# Shaping a nanobody against a BrnT family toxin

The target is a bacterial BrnT family toxin: MKFEWDTKKEKSNIKKHEVSFEQAAYVFSDAYSLTLFDEEHSEDEDRWILLGKSLNEILLVVVHTFRDKDGIEIVRIISARNATKKEQKIYNERCPL

The starting nanobody, numbered sequentially along its chain: QVQLVETGGGLVQPGGSLRLSCTASGFTSRHYTMNWVRQAPGKGLEWLSGIIEASNFIYYVDSVKGRFTISRDNAKNTLYLQMNSLQPDDTAVYFCARTEGTSSDDIVPRAYWGQGTQVTVSS

The predicted pose of the binder on its target:
């Protein structure tokens, strides 16, 4: 799986949320993660919401898109933040252990 | 209106194979994920594998990785789970689940479930 992002957006995201897009990329390796379509922010491009764990058991919400470059699927990371307590409950229901 | 129907369960000996199918009908949204989930006797749900309809992204939990293969046939609107090297602790009801979209401001996952199909692995 290949990733891309805007470095200016990553800097802004780190200042606002203290989460890097490298941390966000690790969430795509969480087999218990939940991917949902973003119904509110998908007018120009289909955006997806990924709820899952990064390294060190940190639960994140990652907003991303899927792109195709020369037949290779690429994930473009748009934003990432820590999950709320409500979102932690949603994740735990998916991963009951 | 909307429906998911699992088939292909049954009784198999240890080391055997089964192929589960899940046929979807009545859905109009193309922004969803499809998942295989199982529930062993007296246990909770275990989300095994999934596929995002809009991409080639596929996941597996470690307990089935290398033994189970998820796939789809969009022309038949069907999701498959090929299960190889089955062991007694794979005995469970296997469900197909479809997760719809949500608001990023208020994440409320909505899932549709099939009725499930029984898989029993026993000598």
């Amino acid at each position: 799986m290949k990733f891309e992002w805007d470095t200016k957006k990553e800097k802004s995201n780190i200042k606002k949320h203290e989460v890097s897009f490298e941390q966000a990329a690790y969430v795509f390796s969480d087999a218990y993660s939940l991917t949902l379509f973003d119904e509110e922010h998908s007018e120009d491009e289909d955006r997806w919401i990924l709820l899952g764990k990064s390294l060190n058991e940190i639960l994140l919400v990652v907003v991303h898109t899927f792109r195709d470059k020369d037949g290779i699927e690429i994930v473009r990371i748009i934003s990432a933040r820590n999950a709320t307590k409500k979102e932690q409950k949603i994740y735990n229901e998916r991963c009951p252990l | 209106q909307v429906q998911l129907v699992e088939t292909g369960g049954g009784l198999v000996q240890p080391g055997g194979s089964l192929r589960l199918s899940c046929t979807a009908s009545g859905f109009t949204s193309r922004h969803y994920t499809m998942n295989w989930v199982r529930q062993a006797p007296g246990k909770g749900l275990e989300w095994l594998s999934g596929i995002i309809e809009a991409s080639n992204f596929i996941y597996y939990v470690d307990s089935v990785k290398g033994r189970f293969t998820i796939s789809r046939d969009n022309a038949k609107n069907t999701l498959y789970l090929q299960m190889n090297s089955l062991q007694p602790d794979d005995t469970a009801v296997y469900f197909c689940a479809r997760t719809e979209g949500t608001s990023s401001d208020d994440i409320v996952p909505r899932a549709y479930w099939g009725q499930g199909t029984q898989v029993t692995v026993s000598s």

All structures and binding effects here are model predictions, and experiments might show something different.

## CDR2 and the charged contacts

What happens with serine 55 to valine, tyrosine 59 to asparagine and aspartate 106 to proline in the binder?

Result: Computed binding goes down sharply, and the start remains the working design. Originally, Ser55 rests against target Phe66, Tyr59 contacts target Ala31 and hydrogen-bonds to Arg94, and Asp106 pairs with target Lys86. The mutant cannot be placed reliably, and no single substitution can be blamed.

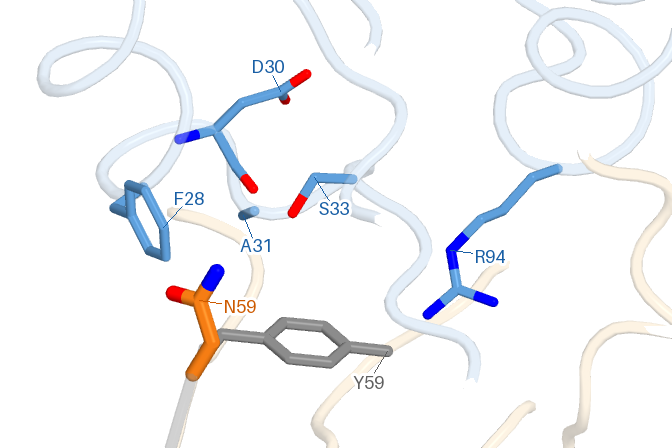
Tyrosine 59 to asparagine, overlaid on the earlier pose, with the old side chain gray, the new one orange and target residues, including Ala31 and Arg94, blue. Dashes in these pictures mark polar contacts in a single prediction; the text counts only contacts that most of the models share.

How about asparagine 35 to aspartate in CDR1, with asparagine 56 to histidine in CDR2?

Result: Computed binding goes up, and this becomes the working design. Asn35 only grazed target Arg94, whereas the negative Asp35 forms a salt bridge with it. His56 keeps the backbone hydrogen bond to target Glu73. Either substitution could account for the gain.

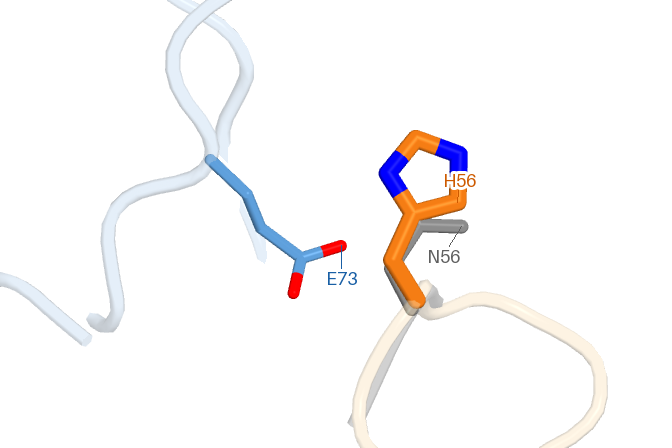
Asparagine 56 to histidine beside target Glu73.

What does arginine 110 to histidine do in CDR3?

Result: Computed binding falls steeply, so Arg110 stays. Its salt bridge with target Glu39 disappears, the binder shifts, and His110 only brushes target Arg94 and Leu97. Histidine, shorter and mostly neutral, is probably a poor partner for that glutamate.

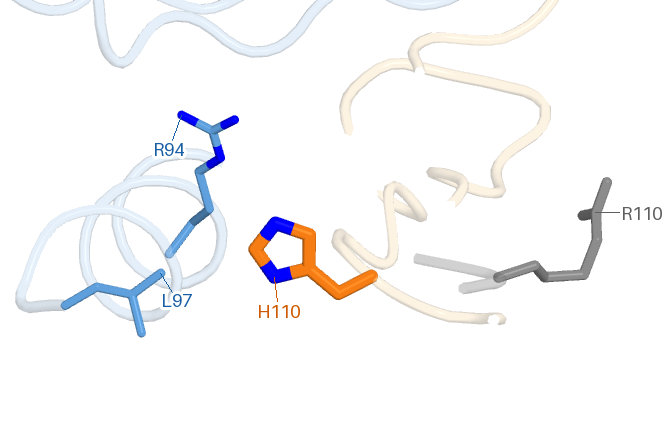
Arginine 110 to histidine near target Arg94 and Leu97, with the old binder overlaid on the new pose.

And aspartate 35 to glutamine?

Result: Computed binding goes down, and Asp35 is kept. The salt bridge with target Arg94 fades to a glancing contact, while binder Ala54 and Ser55 lose contacts with target Trp48, Phe66 and Glu73. Glutamine's extra length may unsettle the fit.

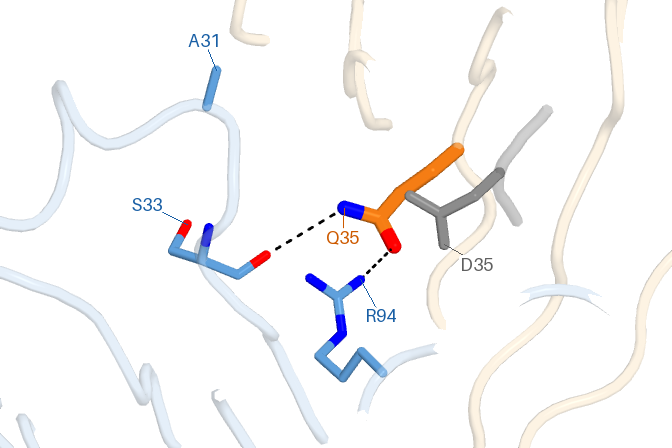
Aspartate 35 to glutamine near target Ala31, Ser33 and Arg94.

What follows from tyrosine 59 to aspartate with aspartate 106 to glutamine?

Result: Predicted binding drops far below the working design's, and neither substitution is kept. No dependable pose emerges. The pair removes both the ring that meets target Ala31 and the charge facing target Lys86, and either loss could matter.

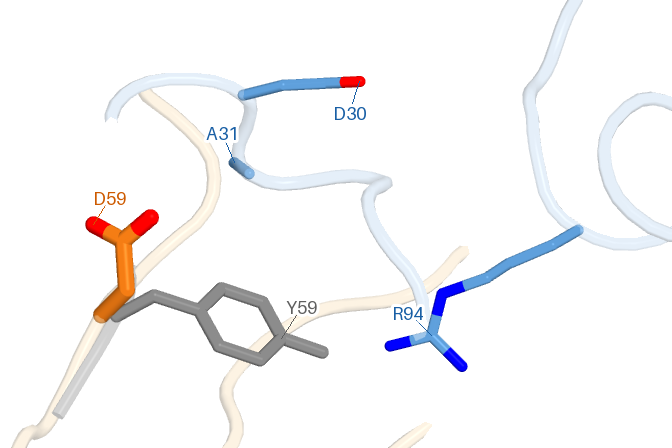
Tyrosine 59 to aspartate, overlaid on the earlier pose near target Asp30, Ala31 and Arg94.

What about alanine 54 to tyrosine with aspartate 106 to tyrosine?

Result: Computed binding goes down heavily, and the mutant, whose placement is uncertain, is set aside. Ala54 sits against target Trp48, where a large ring may not fit. The charge that pairs with target Lys86 is also gone, though again in company with another change.

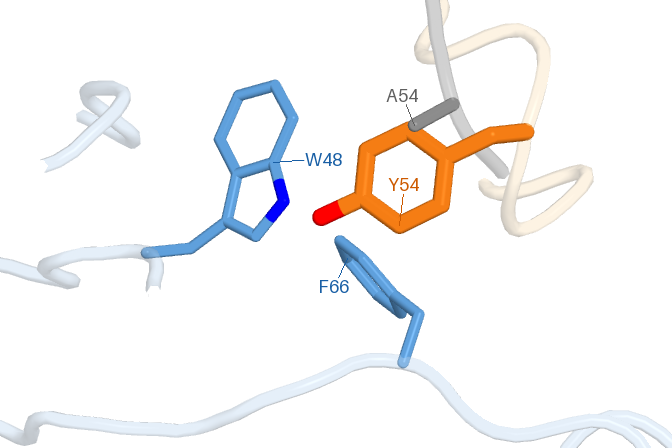
Alanine 54 to tyrosine, overlaid on the earlier pose beside target Trp48 and Phe66.

## Along CDR3 and CDR1

How does valine 108 to tyrosine fare?

Result: There is a large fall in computed binding, so Val108 stays. It hardly reaches target Lys86, and the mutant has no trustworthy pose, so contacts do not explain the loss. The bulkier ring might distort CDR3.

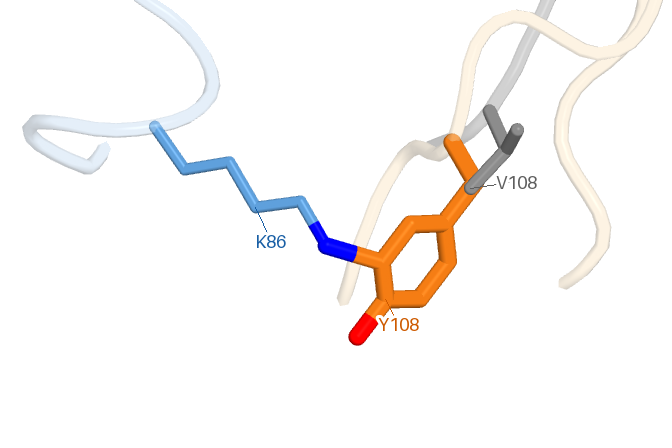
Valine 108 to tyrosine near target Lys86.

What comes of isoleucine 107 to threonine with proline 109 to valine?

Result: Computed binding goes down sharply, and both are dropped. Ile107 nestles against target Ile49, Val61 and Glu87, and Pro109 against target Leu34, Leu36 and Ile90. In the mutant's shifted pose, Thr107 has no lasting contact and Val109 retains only target Leu36. This largely hydrophobic patch seems to suit the original pair's nonpolar bulk and rigidity.

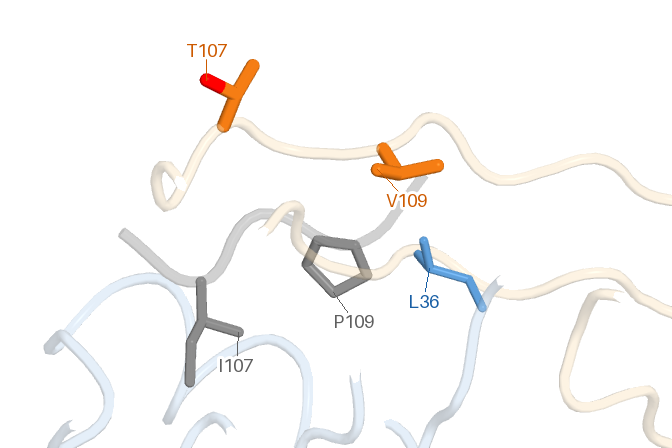
Isoleucine 107 to threonine and proline 109 to valine near target Leu36, with the old binder overlaid on the new pose.

What is the effect of tyrosine 32 to arginine in CDR1?

Result: Predicted binding falls a long way, and the tyrosine stays. Binder Tyr32 only skims target Trp48, and Arg32 finds no stable partner. Yet binder Thr33, Ala54 and Ser55 all lose packing contacts, suggesting that the ring helps position other residues.

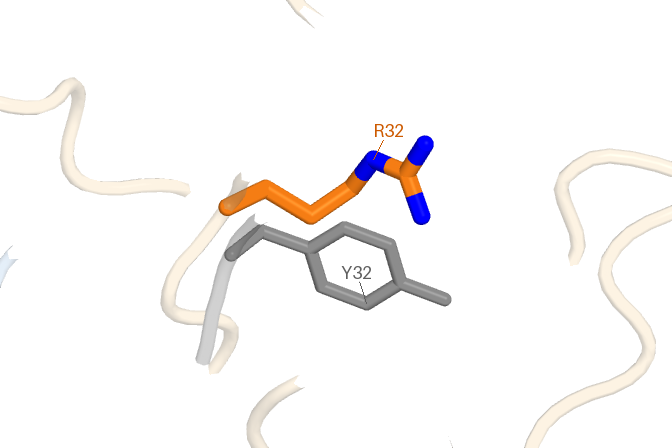
Tyrosine 32 to arginine in the binder.

How about histidine 31 to phenylalanine with serine 103 to arginine?

Result: Computed binding goes down steeply, leaving the working design unchanged. His31 lies against target Phe37 and Trp48 and hydrogen-bonds to Asp46, while Ser103 hydrogen-bonds to target Glu40. Phenylalanine cannot make the first bond, and arginine may be too large despite its acidic surroundings. Without a reliable pose, both explanations are tentative.

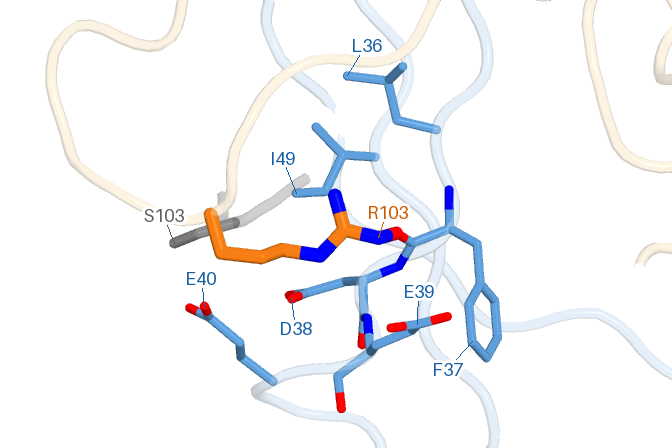
Serine 103 to arginine beside target Leu36 through Glu40 and Ile49.

What do arginine 30 to threonine and serine 104 to arginine do together?

Result: Computed binding drops greatly, and neither is retained. Arg30 contacted target Phe37 and formed a salt bridge with Asp46, while Thr30 merely grazes target Trp48. Ser104 touched target Ile49 and hydrogen-bonded to Asp38, His41 and, through the backbone, Arg81. Arg104 trades that network for a salt bridge with target Asp38 as the binder shifts, apparently too little compensation for the combined losses.

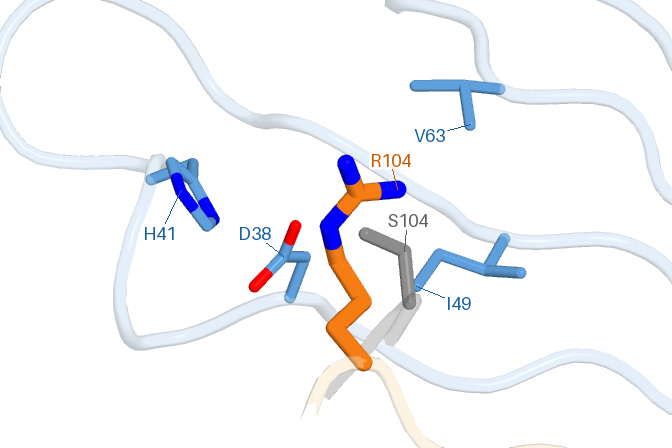
Serine 104 to arginine among target Asp38, His41, Ile49 and Val63.

## Around the target's chain ends and CDR1

What does phenylalanine 57 to threonine do in CDR2?

Result: Computed binding goes up, and Thr57 joins the working design. Both side chains rest against target Met1, so the contacts leave the gain unexplained. A smaller, more polar residue may simply be easier to accommodate.

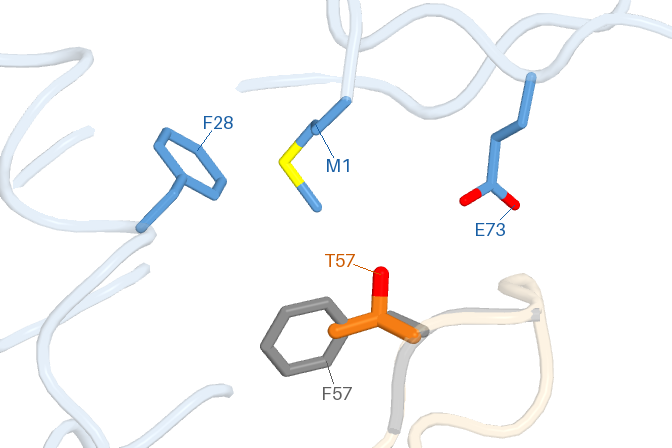
Phenylalanine 57 to threonine near target Met1, Phe28 and Glu73.

With Thr57 in place, how does tyrosine 32 to arginine fare?

Result: Computed binding again goes down sharply, and binder Tyr32 remains. Its faint contact with target Trp48 has no steady replacement. This time binder Tyr59 loses its hydrogen bond to target Arg94, and binder Thr102 loses contacts with target Leu36 and Phe37. Despite some new contacts elsewhere, this again suggests a structural role for the ring.

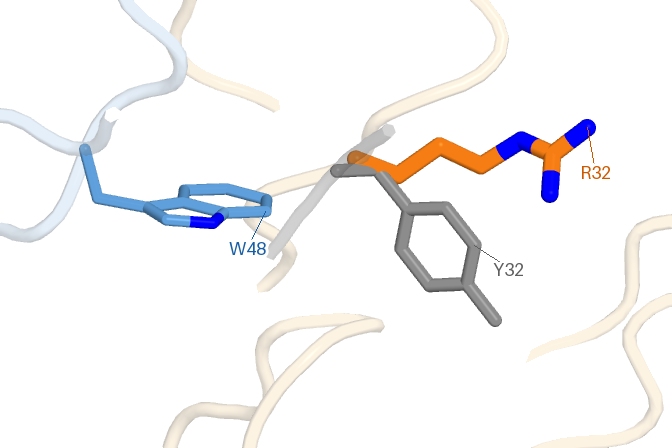
Tyrosine 32 to arginine near target Trp48.

What about changing aspartate 35 back to asparagine?

Result: Computed binding holds about level, and the working design keeps Asp35. Asn35 gives up the salt bridge with target Arg94 and settles against target Leu97. Binder Trp47 and Tyr59 also lose their Arg94 contacts, while framework Val37 and Leu45 meet target Cys95. Since asparagine is tolerated and glutamine is less so, size appears to matter more here than charge.

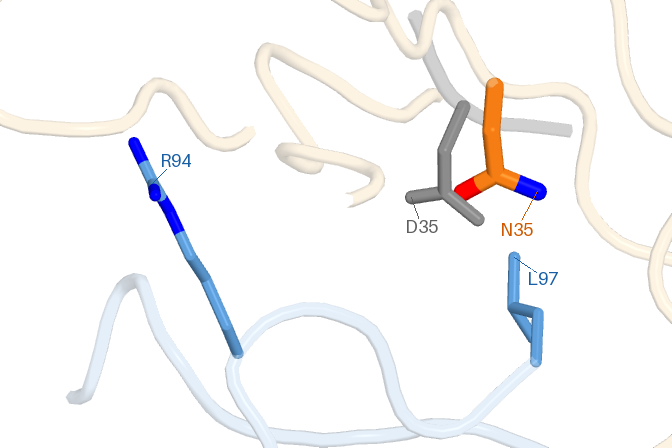
Aspartate 35 to asparagine near target Arg94 and Leu97.

## Across the CDR loops

What happens with glycine 101 to histidine, isoleucine 107 to arginine and proline 109 to tryptophan?

Result: Predicted binding plunges, and the mutant, which lacks a credible pose, is discarded. Gly101 lightly touched target Phe37 and Glu39, while Ile107 and Pro109 covered the patch around target Leu36 and Ile49. Added bulk or a buried charge could be responsible.

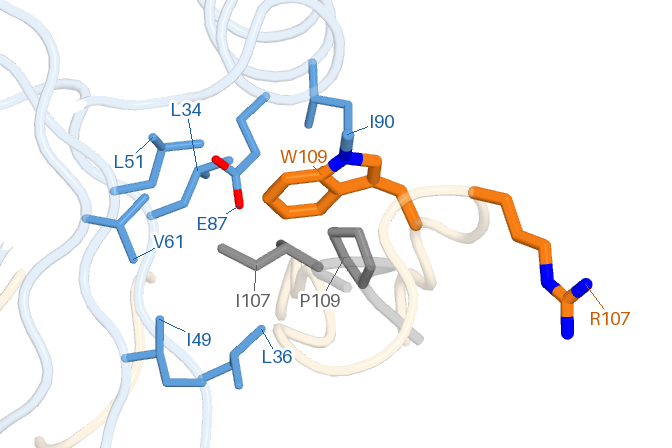
Proline 109 to tryptophan and isoleucine 107 to arginine near target Leu34, Leu36, Ile49, Val61 and Ile90.

And histidine 56 to asparagine with serine 104 to arginine?

Result: Computed binding goes down a long way, so neither carries forward. His56 had a backbone hydrogen bond to target Glu73 and Ser104 its network around target Asp38, but the mutant's contacts cannot be assigned. Asn56 made the same backbone bond in the starting design, so crowding by Arg104 is the likelier cause, although it is never tested alone.

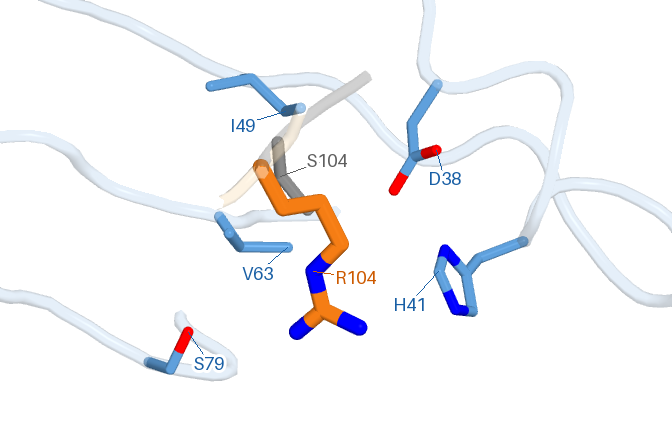
Serine 104 to arginine near target Asp38, His41, Ile49, Val63 and Ser79.

What comes of histidine 31 to arginine, aspartate 35 to asparagine and histidine 56 to serine?

Result: Computed binding goes up, and all three enter the working design. His31 lay against target Phe37 and Trp48, whereas Arg31 keeps Phe37 and forms a salt bridge with target Asp46. Ser56 retains the backbone bond to target Glu73 and adds a side-chain hydrogen bond. Asn35 again exchanges target Arg94 for Leu97. That substitution was roughly neutral alone, so the gain probably involves Arg31, Ser56 or both, each suited to its acidic partner.

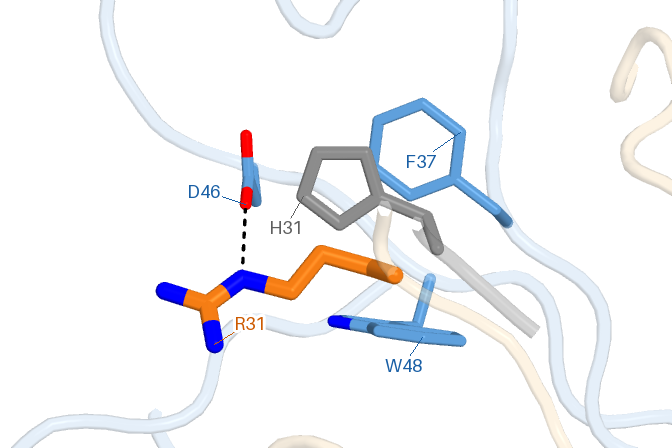
Histidine 31 to arginine beside target Phe37, Asp46 and Trp48.

## What this target wants from a binder

The best design overall carries Arg31, Ser56 and Thr57, and its computed binding is far above the start's. Its sequence is: QVQLVETGGGLVQPGGSLRLSCTASGFTSRRYTMNWVRQAPGKGLEWLSGIIEASSTIYYVDSVKGRFTISRDNAKNTLYLQMNSLQPDDTAVYFCARTEGTSSDDIVPRAYWGQGTQVTVSS

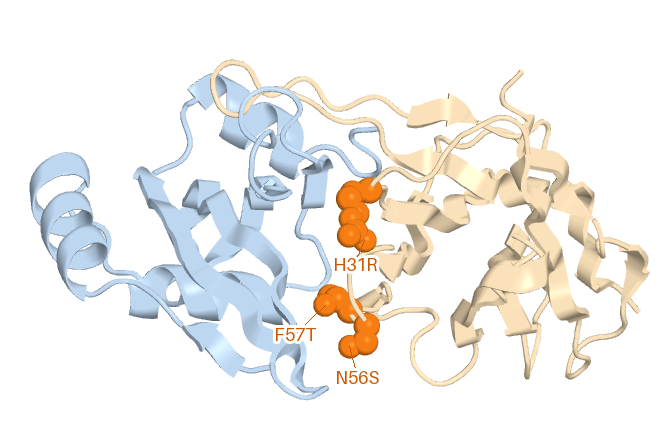
The whole final complex, with the target pale blue, the binder pale orange and side chains that differ from the start as orange spheres.

In CDR3, the predictions favor nonpolar Ile107 and Pro109 on the target's hydrophobic patch, small polar serines at 103 and 104, and Thr102 pairing its backbone with target Phe37 and Glu39. They also favor complementary charges: Arg110 for target Glu39 and, on evidence from combined substitutions only, Asp106 for target Lys86 and Arg31 for target Asp46.

In CDR2, they favor small residues at 54 through 57, facing target Trp48, Phe66, Glu73 and Met1, with Tyr59 against target Ala31. Binder position 35 accepts either asparagine or aspartate.

The predictions argue against glutamine at binder position 35, histidine at 110, and combinations that put bulky residues into CDR3's close contacts. They also disfavor arginine at 32 and tyrosine at 108, positions that seem to matter even though they scarcely touch the target.